# Designing a nanobody against a Methanospirillum stamsii nucleotidyltransferase domain-containing protein

Target sequence: MNAINSFVQEITQKYPDKINNVIIYGSVARGEDTRESDVDLLITGKLDDWRFERELINIAFDIGLENGVYLSVKYLPQDRFAKAGSFSFFRTVSEEGVFVVSK

Starting nanobody, numbered sequentially along the chain: QVQLVESGGGLVQAGGSLRLSCAASGRTLSIGAMGWFRQAPGKEREFVAAITTLGDSTYYADSVKGRFTISRDNAKNTVYLQMNSLKPEDTAVYYCAAARNIKLMRSSVEGADYWGQGTQVTVSS

Backbone model:
């Protein structure tokens, strides 16, 4: 949880009105994780720019390295996330995910 | 496996104040939001207030807006409900609740994944 908290604090401070959701999914969200499990994160936000995902991935990598965990980041613009409910992956994230940020 | 422990309930005169606390322990990675519901005798359990785990959003029932404030301690998995200007109709058992998604918690009692045992708040006239 420390790595996730640090990541969220950094991205929300750096991009104060650009982040809508931060969602933990995958094995961590299901309670099936081990010490070696990746932490899967879906970020939704207002920017529709591939460079933004790369910036989030870079921040997550640095924080993960400091905390001994791999933060696996995906980014999707909020408008597309809102419309993606019929796709299997995004339905699963919406139903099983832990929304640690939800604007 | 999340445990929620409430404290701070009691008897208070109308117009008074109380502060409720709820500490979460166990697998807190499963918690995206924490909040409060209440149940008066003969009534259904109703939503009072909620806050996301990382503090970006708060929500209140209309009946408590302006009088109650939910907050959290960034260093702990603890939320607080500051209840001011208390009225006899605020008398209820107050339950701490936690959910993976604040929108699920706000929509129904079934949206909460974990519950505390409840703490009695009694407001005398």
């Amino acid at each position: 949880m420390n790595a996730i908290n640090s990541f969220v604090q950094e991205i929300t401070q750096k991009y104060p009105d650009k982040i809508n959701n931060v969602i933990i999914y995958g094995s961590v969200a299901r309670g099936e994780d081990t010490r070696e499990s990746d932490v899967d994160l879906l970020i939704t936000g207002k920017l529709d720019d591939w460079r933004f995902e790369r910036e989030l991935i870079n921040i997550a990598f640095d924080i993960g390295l400091e905390n001994g965990v791999y933060l696996s980041v995906k980014y999707l613009p909020q408008d597309r996330f809102a419309k993606a409910g019929s796709f299997s992956f995004f339905r699963t994230v919406s139903e099983e995910g832990v929304f640690v940020v939800s604007k | 496996q999340v445990q929620l422990v409430e404290s701070g309930g009691g008897l208070v005169q109308a117009g008074g104040s109380l502060r409720l606390s709820c500490a979460a322990s166990g697998r807190t990675l499963s918690i995206g939001a924490m909040g409060w519901f209440r149940q008066a005798p003969g009534k259904e359990r109703e939503f009072v207030a909620a806050i996301t785990t990382l503090g970006d959003s708060t929500y209140y029932a209309d009946s408590v807006k302006g009088r109650f404030t939910i907050s959290r301690d960034n260093a702990k998995n603890t939320v607080y409900l500051q209840m001011n200007s208390l009225k006899p109709e605020d008398t209820a058992v107050y339950y701490c609740a936690a959910a993976r998604n604040i929108k699920l918690m706000r929509s129904s009692v079934e949206g909460a994944d974990y519950w505390g045992q409840g703490t009695q708040v009694t407001v005398s006239s």

All structures and binding outcomes here are computed, coming from models of the complex and an assessment of their interfaces rather than from measurement.

1. Mutating the binder's Arg27 to Tyr in CDR1, with Arg100 to Tyr and Asn101 to Leu in CDR3, is predicted to destabilize the complex severely. In the starting design, Arg27 forms a salt bridge with target Asp33 and a hydrogen bond to the backbone of target Val28. Arg100 lies against target Glu96 and Val98 and pairs backbones with target Phe99, which Asn101 also touches. The mutant cannot be placed reliably. Losing positive charge near acidic residues may be responsible, but the mutations cannot be judged separately. The starting design remains the current lead.

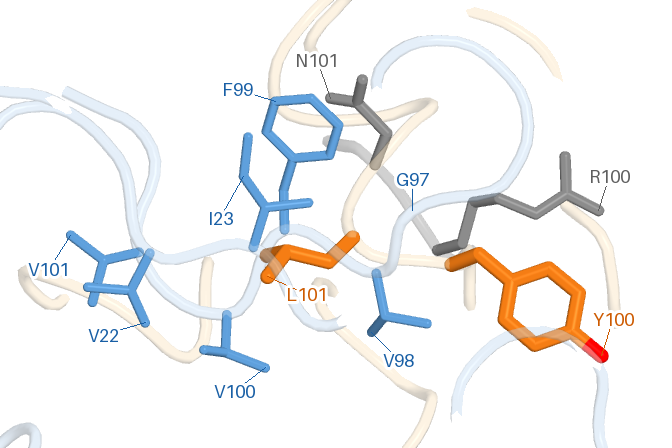
Arg100 to Tyr and Asn101 to Leu, laid onto the earlier pose near target Gly97 to Val101, with old side chains gray, new ones orange and target residues blue. These views use one predicted model apiece and draw its polar contacts as dashes; some don't hold up in repeat predictions, and the text doesn't count them.

2. With Leu54 to Met in CDR2, the nanobody is predicted to bind more tightly. Leucine rests against Val8 on a target helix and Val100 and Val101 on a target strand. Methionine keeps these contacts, reaches target Asn5, and gains a backbone hydrogen bond with target Val100. Its flexible, unbranched side chain probably fits between helix and strand while letting the backbones approach. This mutant becomes the current lead.

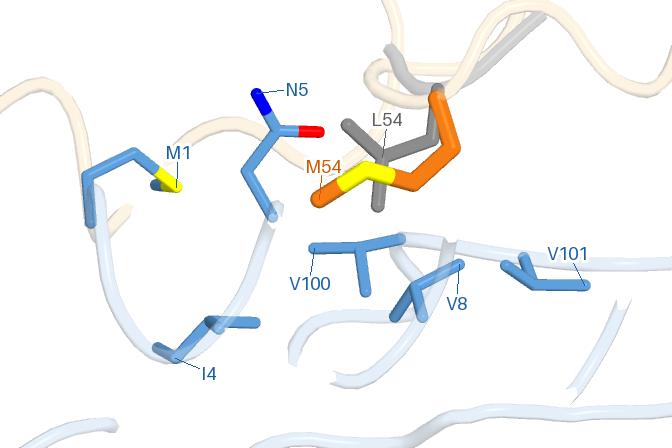
Leu54 to Met, with target Ile4, Asn5, Val8, Val100 and Val101.

3. Asp56 to Asn and Ser57 to Tyr in CDR2, plus Asn101 to His, give a mutant far inferior by the score. Asn56 keeps the hydrogen bond to the backbone of target Ser102 but loses contact with target Lys103. Tyr57 only grazes target Ser102, to which serine was hydrogen-bonded, while His101 still meets target Phe99. The lost contacts point toward CDR2, without singling out one mutation.

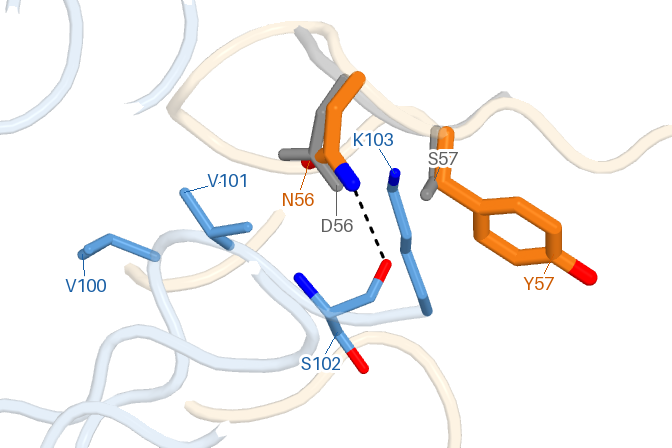
Asp56 to Asn and Ser57 to Tyr, beside target Val100 to Lys103.

4. Met54 to Ile is expected to reduce affinity. Isoleucine still touches target Asn5, Val8 and Val100, but loses target Val101 and the backbone bond with Val100. The binder's Thr53 and Asp56 also lose contacts with the strand, although its Tyr59 gains a hydrogen bond to target Ser102. Branching next to the backbone may disturb how the loop sits. Met54 stays.

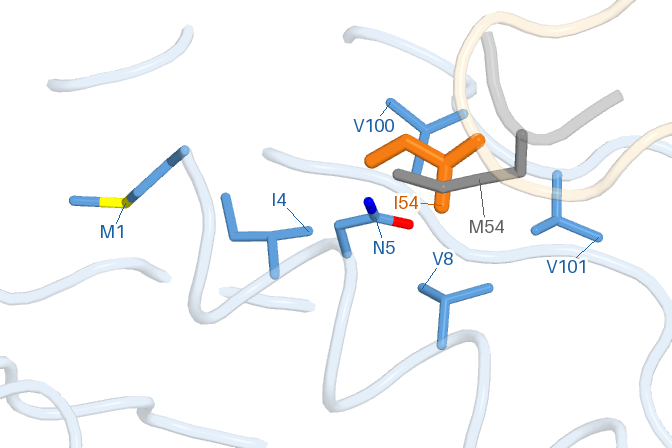
Met54 to Ile, among target Asn5, Val8, Val100 and Val101.

5. Leu29 to Ile in CDR1 leaves predicted binding about the same. Both side chains touch target Met1 and Val28. Isoleucine adds target Ile4, while the binder's Arg27 loses a contact with target Gly31. This hydrophobic patch appears to accept either isomer, and the current lead keeps leucine.

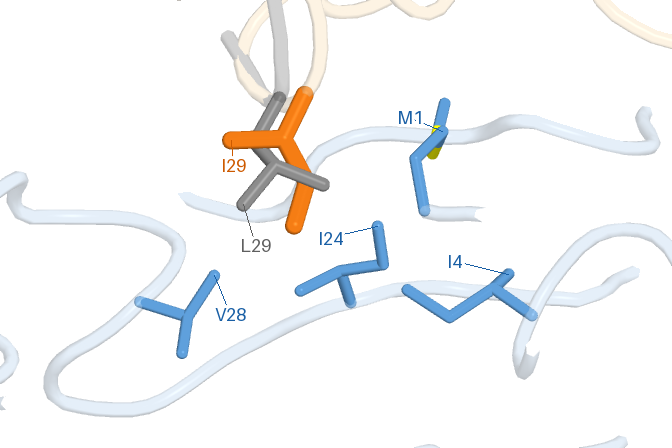
Leu29 to Ile, near target Met1, Ile4 and Val28.

6. After Thr52 to Phe in CDR2, the nanobody is much less likely to bind, by the model. Threonine only brushes target Val100 and Ser102, whereas phenylalanine presses against both and against Val101. The binder's Met54 loses its backbone bond with target Val100, and Thr53 loses contact with that residue too. New backbone bonds, from the binder's Gly55 to target Val100 and from Met54 to target Gln9, do not compensate. The ring may be too bulky for this space: more contact need not mean a better fit.

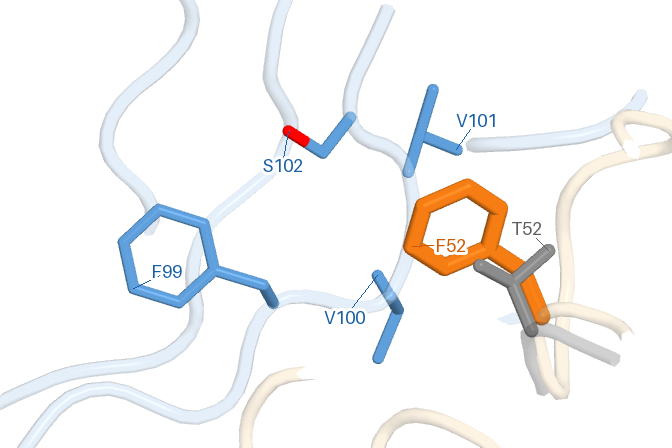
Thr52 to Phe, against target Phe99 to Ser102.

7. Ser57 to Gly is predicted to weaken binding. Serine hydrogen-bonds to the backbone of target Ser102, but glycine makes no lasting contact. Removing the side chain probably costs a polar anchor, and may also make the loop more flexible.

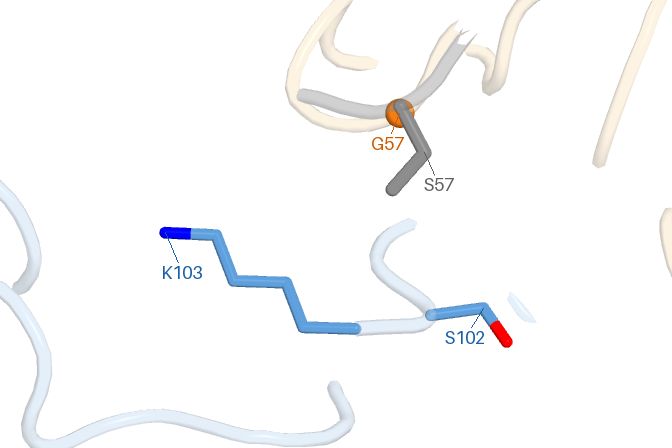
Ser57 to Gly, beside target Ser102 and Lys103.

8. On its own, Asp56 to Asn is predicted to destabilize the complex. Asparagine still touches target Val101, but loses target Lys103 and the hydrogen bond to target Ser102. The two side chains have nearly the same shape, which suggests that negative charge is useful near Lys103, the last residue of the target sequence. Asp56 is retained.

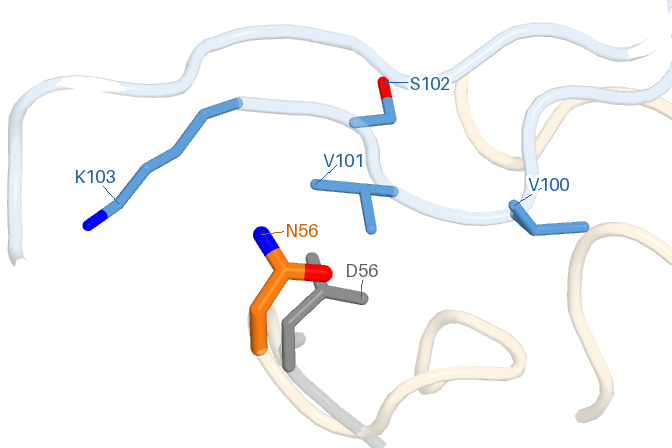
Asp56 to Asn, with target Val101, Ser102 and Lys103.

9. Combining Arg27 to His, Leu29 to Trp and Arg100 to Asp is expected to reduce affinity sharply. No dependable binding arrangement emerges. In the current lead, Arg27 pairs with target Asp33, Leu29 touches target Met1 and Val28, and Arg100 hydrogen-bonds to the backbone of target Glu95. A lost salt bridge, an oversized ring, or an acid placed near target glutamates could each contribute.

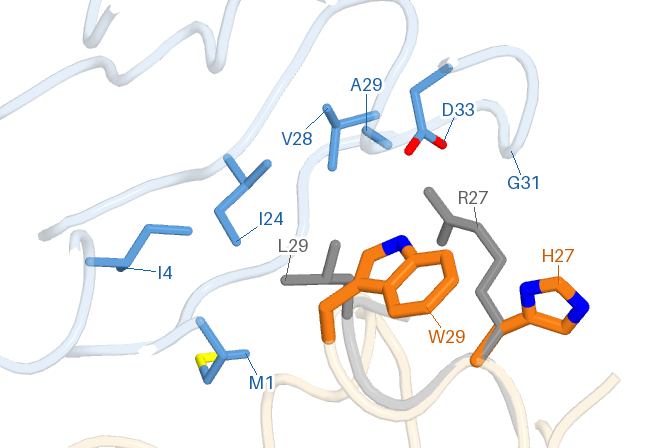
Leu29 to Trp and Arg27 to His, laid onto the earlier pose near target Met1, Val28 and Asp33.

10. Gly32 to Leu in CDR1 is far inferior by the score. Glycine sits at the edge of contact with target Val98, Phe99 and Val100, and with leucine the model finds no convincing placement. There may be no room for a large side chain, or the loop may need a backbone shape that glycine allows. A residue with little contact can still matter greatly.

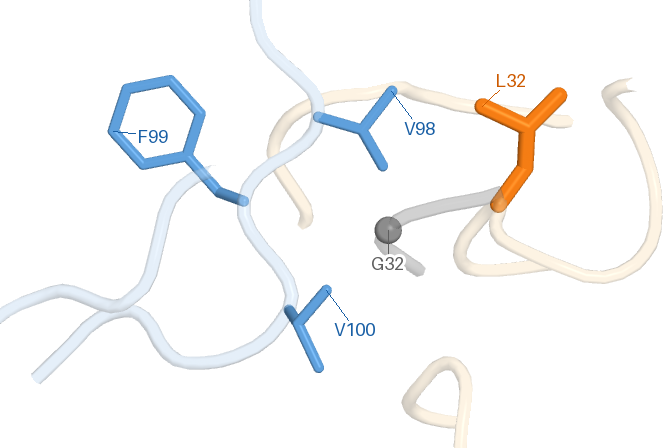
Gly32 to Leu, facing target Val98, Phe99 and Val100.

11. Ser57 to Asp is expected to enhance affinity. Aspartate keeps the hydrogen bond to target Ser102, fits more closely against it, and adds a salt bridge with target Lys103. Nearby, the binder's Met54 backbone now bonds to target Gln9, Gly55 to the backbone of target Val100, and Tyr59 to that of target Ser102. Meanwhile Thr53 loses its close contact with target Val100, and Met54 and Asp56 lose target Val101. The charge pair plausibly helps settle CDR2 along the strand. The current lead now carries Met54 and Asp57.

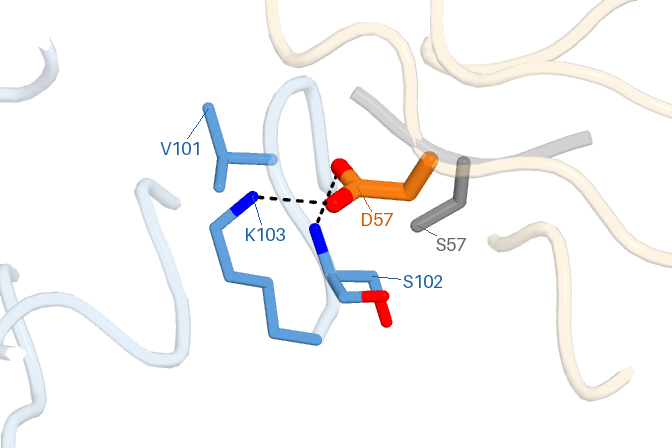
Ser57 to Asp, with target Val101, Ser102 and Lys103.

12. The mutant with Leu29 to Tyr, Thr52 to Ile and Thr53 to Asp is far less likely to bind, by the model. Its position on the target is uncertain. Before mutation, Leu29 touches target Met1 and Val28, Thr52 touches target Val100 and Val101, and Thr53 skims Val100. Added bulk or a charge beside the valines could be at fault, but their effects are not separated.

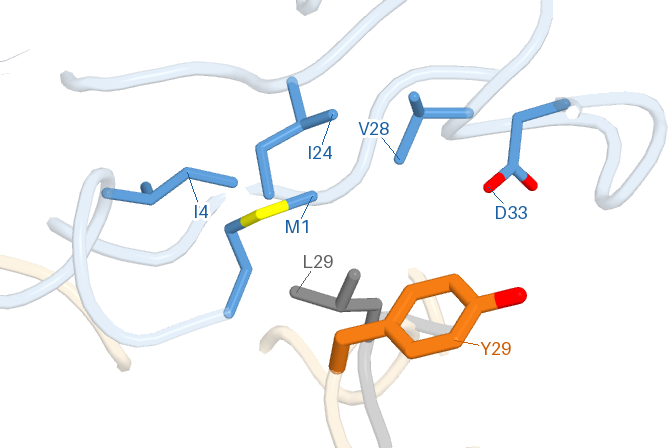
Leu29 to Tyr, laid onto the earlier pose near target Met1, Ile4 and Val28.

13. Thr53 to Trp, Met54 to Leu and Asp57 to Thr together are predicted to make binding much weaker. Tryptophan gains contact with target Ile4, Asn5 and Val100, all of which position 54 loses, along with its backbone bonds. Thr57 keeps the bond to target Ser102 but cannot form the salt bridge. The binder's Gly55 and Tyr59 lose their hydrogen bonds too. The new aromatic contacts apparently cannot make up for the disrupted CDR2 network.

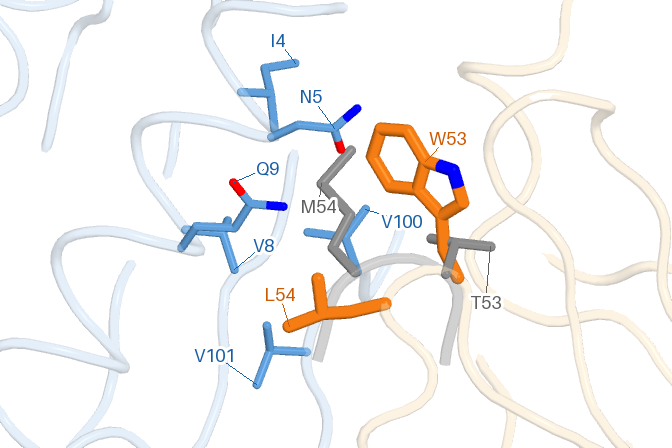
Met54 to Leu and Thr53 to Trp, with target Ile4, Asn5, Val8, Val100 and Val101.

14. Changing the binder's Lys103 to Ser in CDR3 makes no appreciable difference by the score. The lysine only grazes target Ser102 and the target's own Lys103, and serine grazes just Ser102. The position seems peripheral, and the current lead is unchanged.

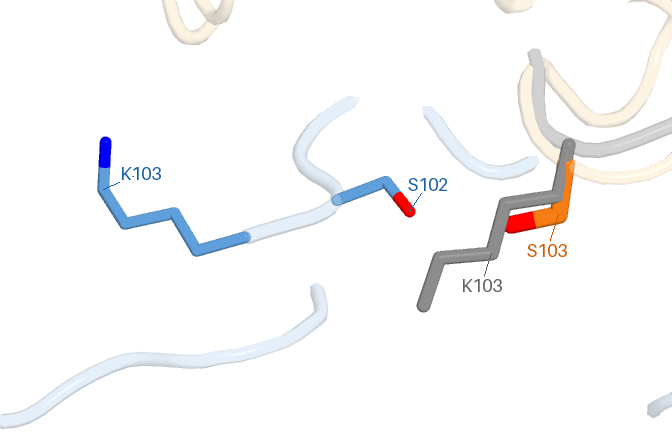
Binder Lys103 to Ser, near target Ser102 and Lys103.

15. Met54 to Ile, now with Asp57 present, is predicted to bind more weakly. Isoleucine keeps the contacts with target Ile4, Asn5, Val8 and Val100 and adds target Met1, but the backbone bonds to target Gln9 and Val100 disappear. As in mutant 4, this branched residue seems to position the backbone less well.

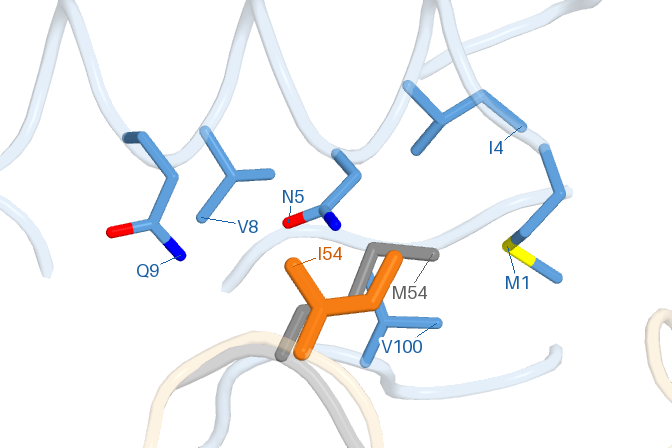
Met54 to Ile, among target Met1, Ile4, Asn5, Val8, Gln9 and Val100.

16. Met54 to Tyr is inferior by the score. Tyrosine preserves methionine's side-chain contacts and the backbone bond with target Val100, and the binder's Thr53 regains contact with that valine. However, the bond to target Gln9 is lost, as is the one from the binder's Gly55 to target Val100. A rigid ring may shift the loop, so methionine's advantage probably involves more than any one bond. Met54 is kept.

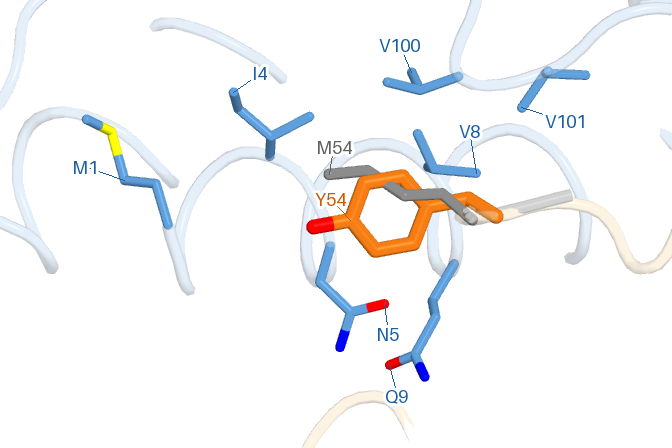
Met54 to Tyr, with target Ile4, Asn5, Val8, Gln9 and Val100.

17. Three CDR3 mutations, Arg100 to Lys, Lys103 to Ser and Leu104 to Arg, are predicted to stabilize the complex. Lys100 keeps the contact with target Val98 and the backbone pairing with target Phe99. It hydrogen-bonds to the backbones of target Ala29 and Glu96, where arginine bonded to Glu95 and touched Gly97. Ser103 remains marginal, position 104 has no persistent contact before or after, and the binder's Thr52 gains contact with target Ser102. Lysine's compact charged tip may suit these backbone carbonyls, but neither it nor Arg104 is tested alone. All three mutations are carried forward.

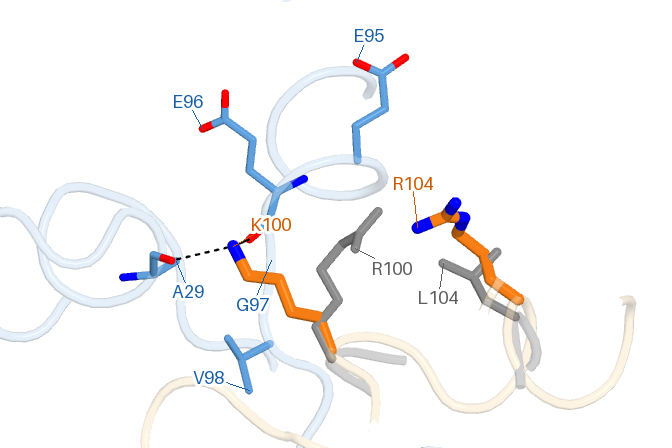
Arg100 to Lys and Leu104 to Arg, with target Ala29 and Glu95 to Val98.

The best design overall is mutant 17, which differs from the start by Leu54 to Met, Ser57 to Asp, Arg100 to Lys, Lys103 to Ser and Leu104 to Arg. It is far superior to the start by the score, and its interface is modelled with confidence.

Final sequence: QVQLVESGGGLVQAGGSLRLSCAASGRTLSIGAMGWFRQAPGKEREFVAAITTMGDDTYYADSVKGRFTISRDNAKNTVYLQMNSLKPEDTAVYYCAAAKNISRMRSSVEGADYWGQGTQVTVSS

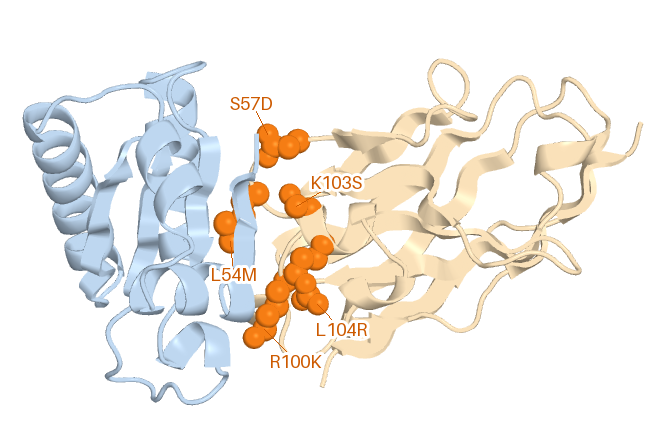
The whole final complex, with the target pale blue, the binder pale orange and side chains that differ from the start as orange spheres.

For this target, the predictions favor a binder that hydrogen-bonds to the backbone of the strand from Val98 to Ser102, using binder positions 54, 55, 57, 59 and 100. Position 54 does best with flexible, hydrophobic methionine, lying between that strand and the helix bearing target Ile4, Asn5 and Val8. Negative charge is favored at 56 and 57, with Asp57 pairing with target Lys103. The better designs keep Arg27 opposite target Asp33, a positive residue at 100 and Asn101 against target Phe99, although these positions are varied only in combinations. Leucine and isoleucine serve about equally at 29, and lysine and serine at binder position 103.

The predictions argue against bulky replacements for the binder's Gly32 and Thr52, branched or aromatic residues at 54, neutralizing Asp56, and removing the side chain at 57. Extra side-chain contact tends not to help when it costs CDR2 its backbone hydrogen bonds.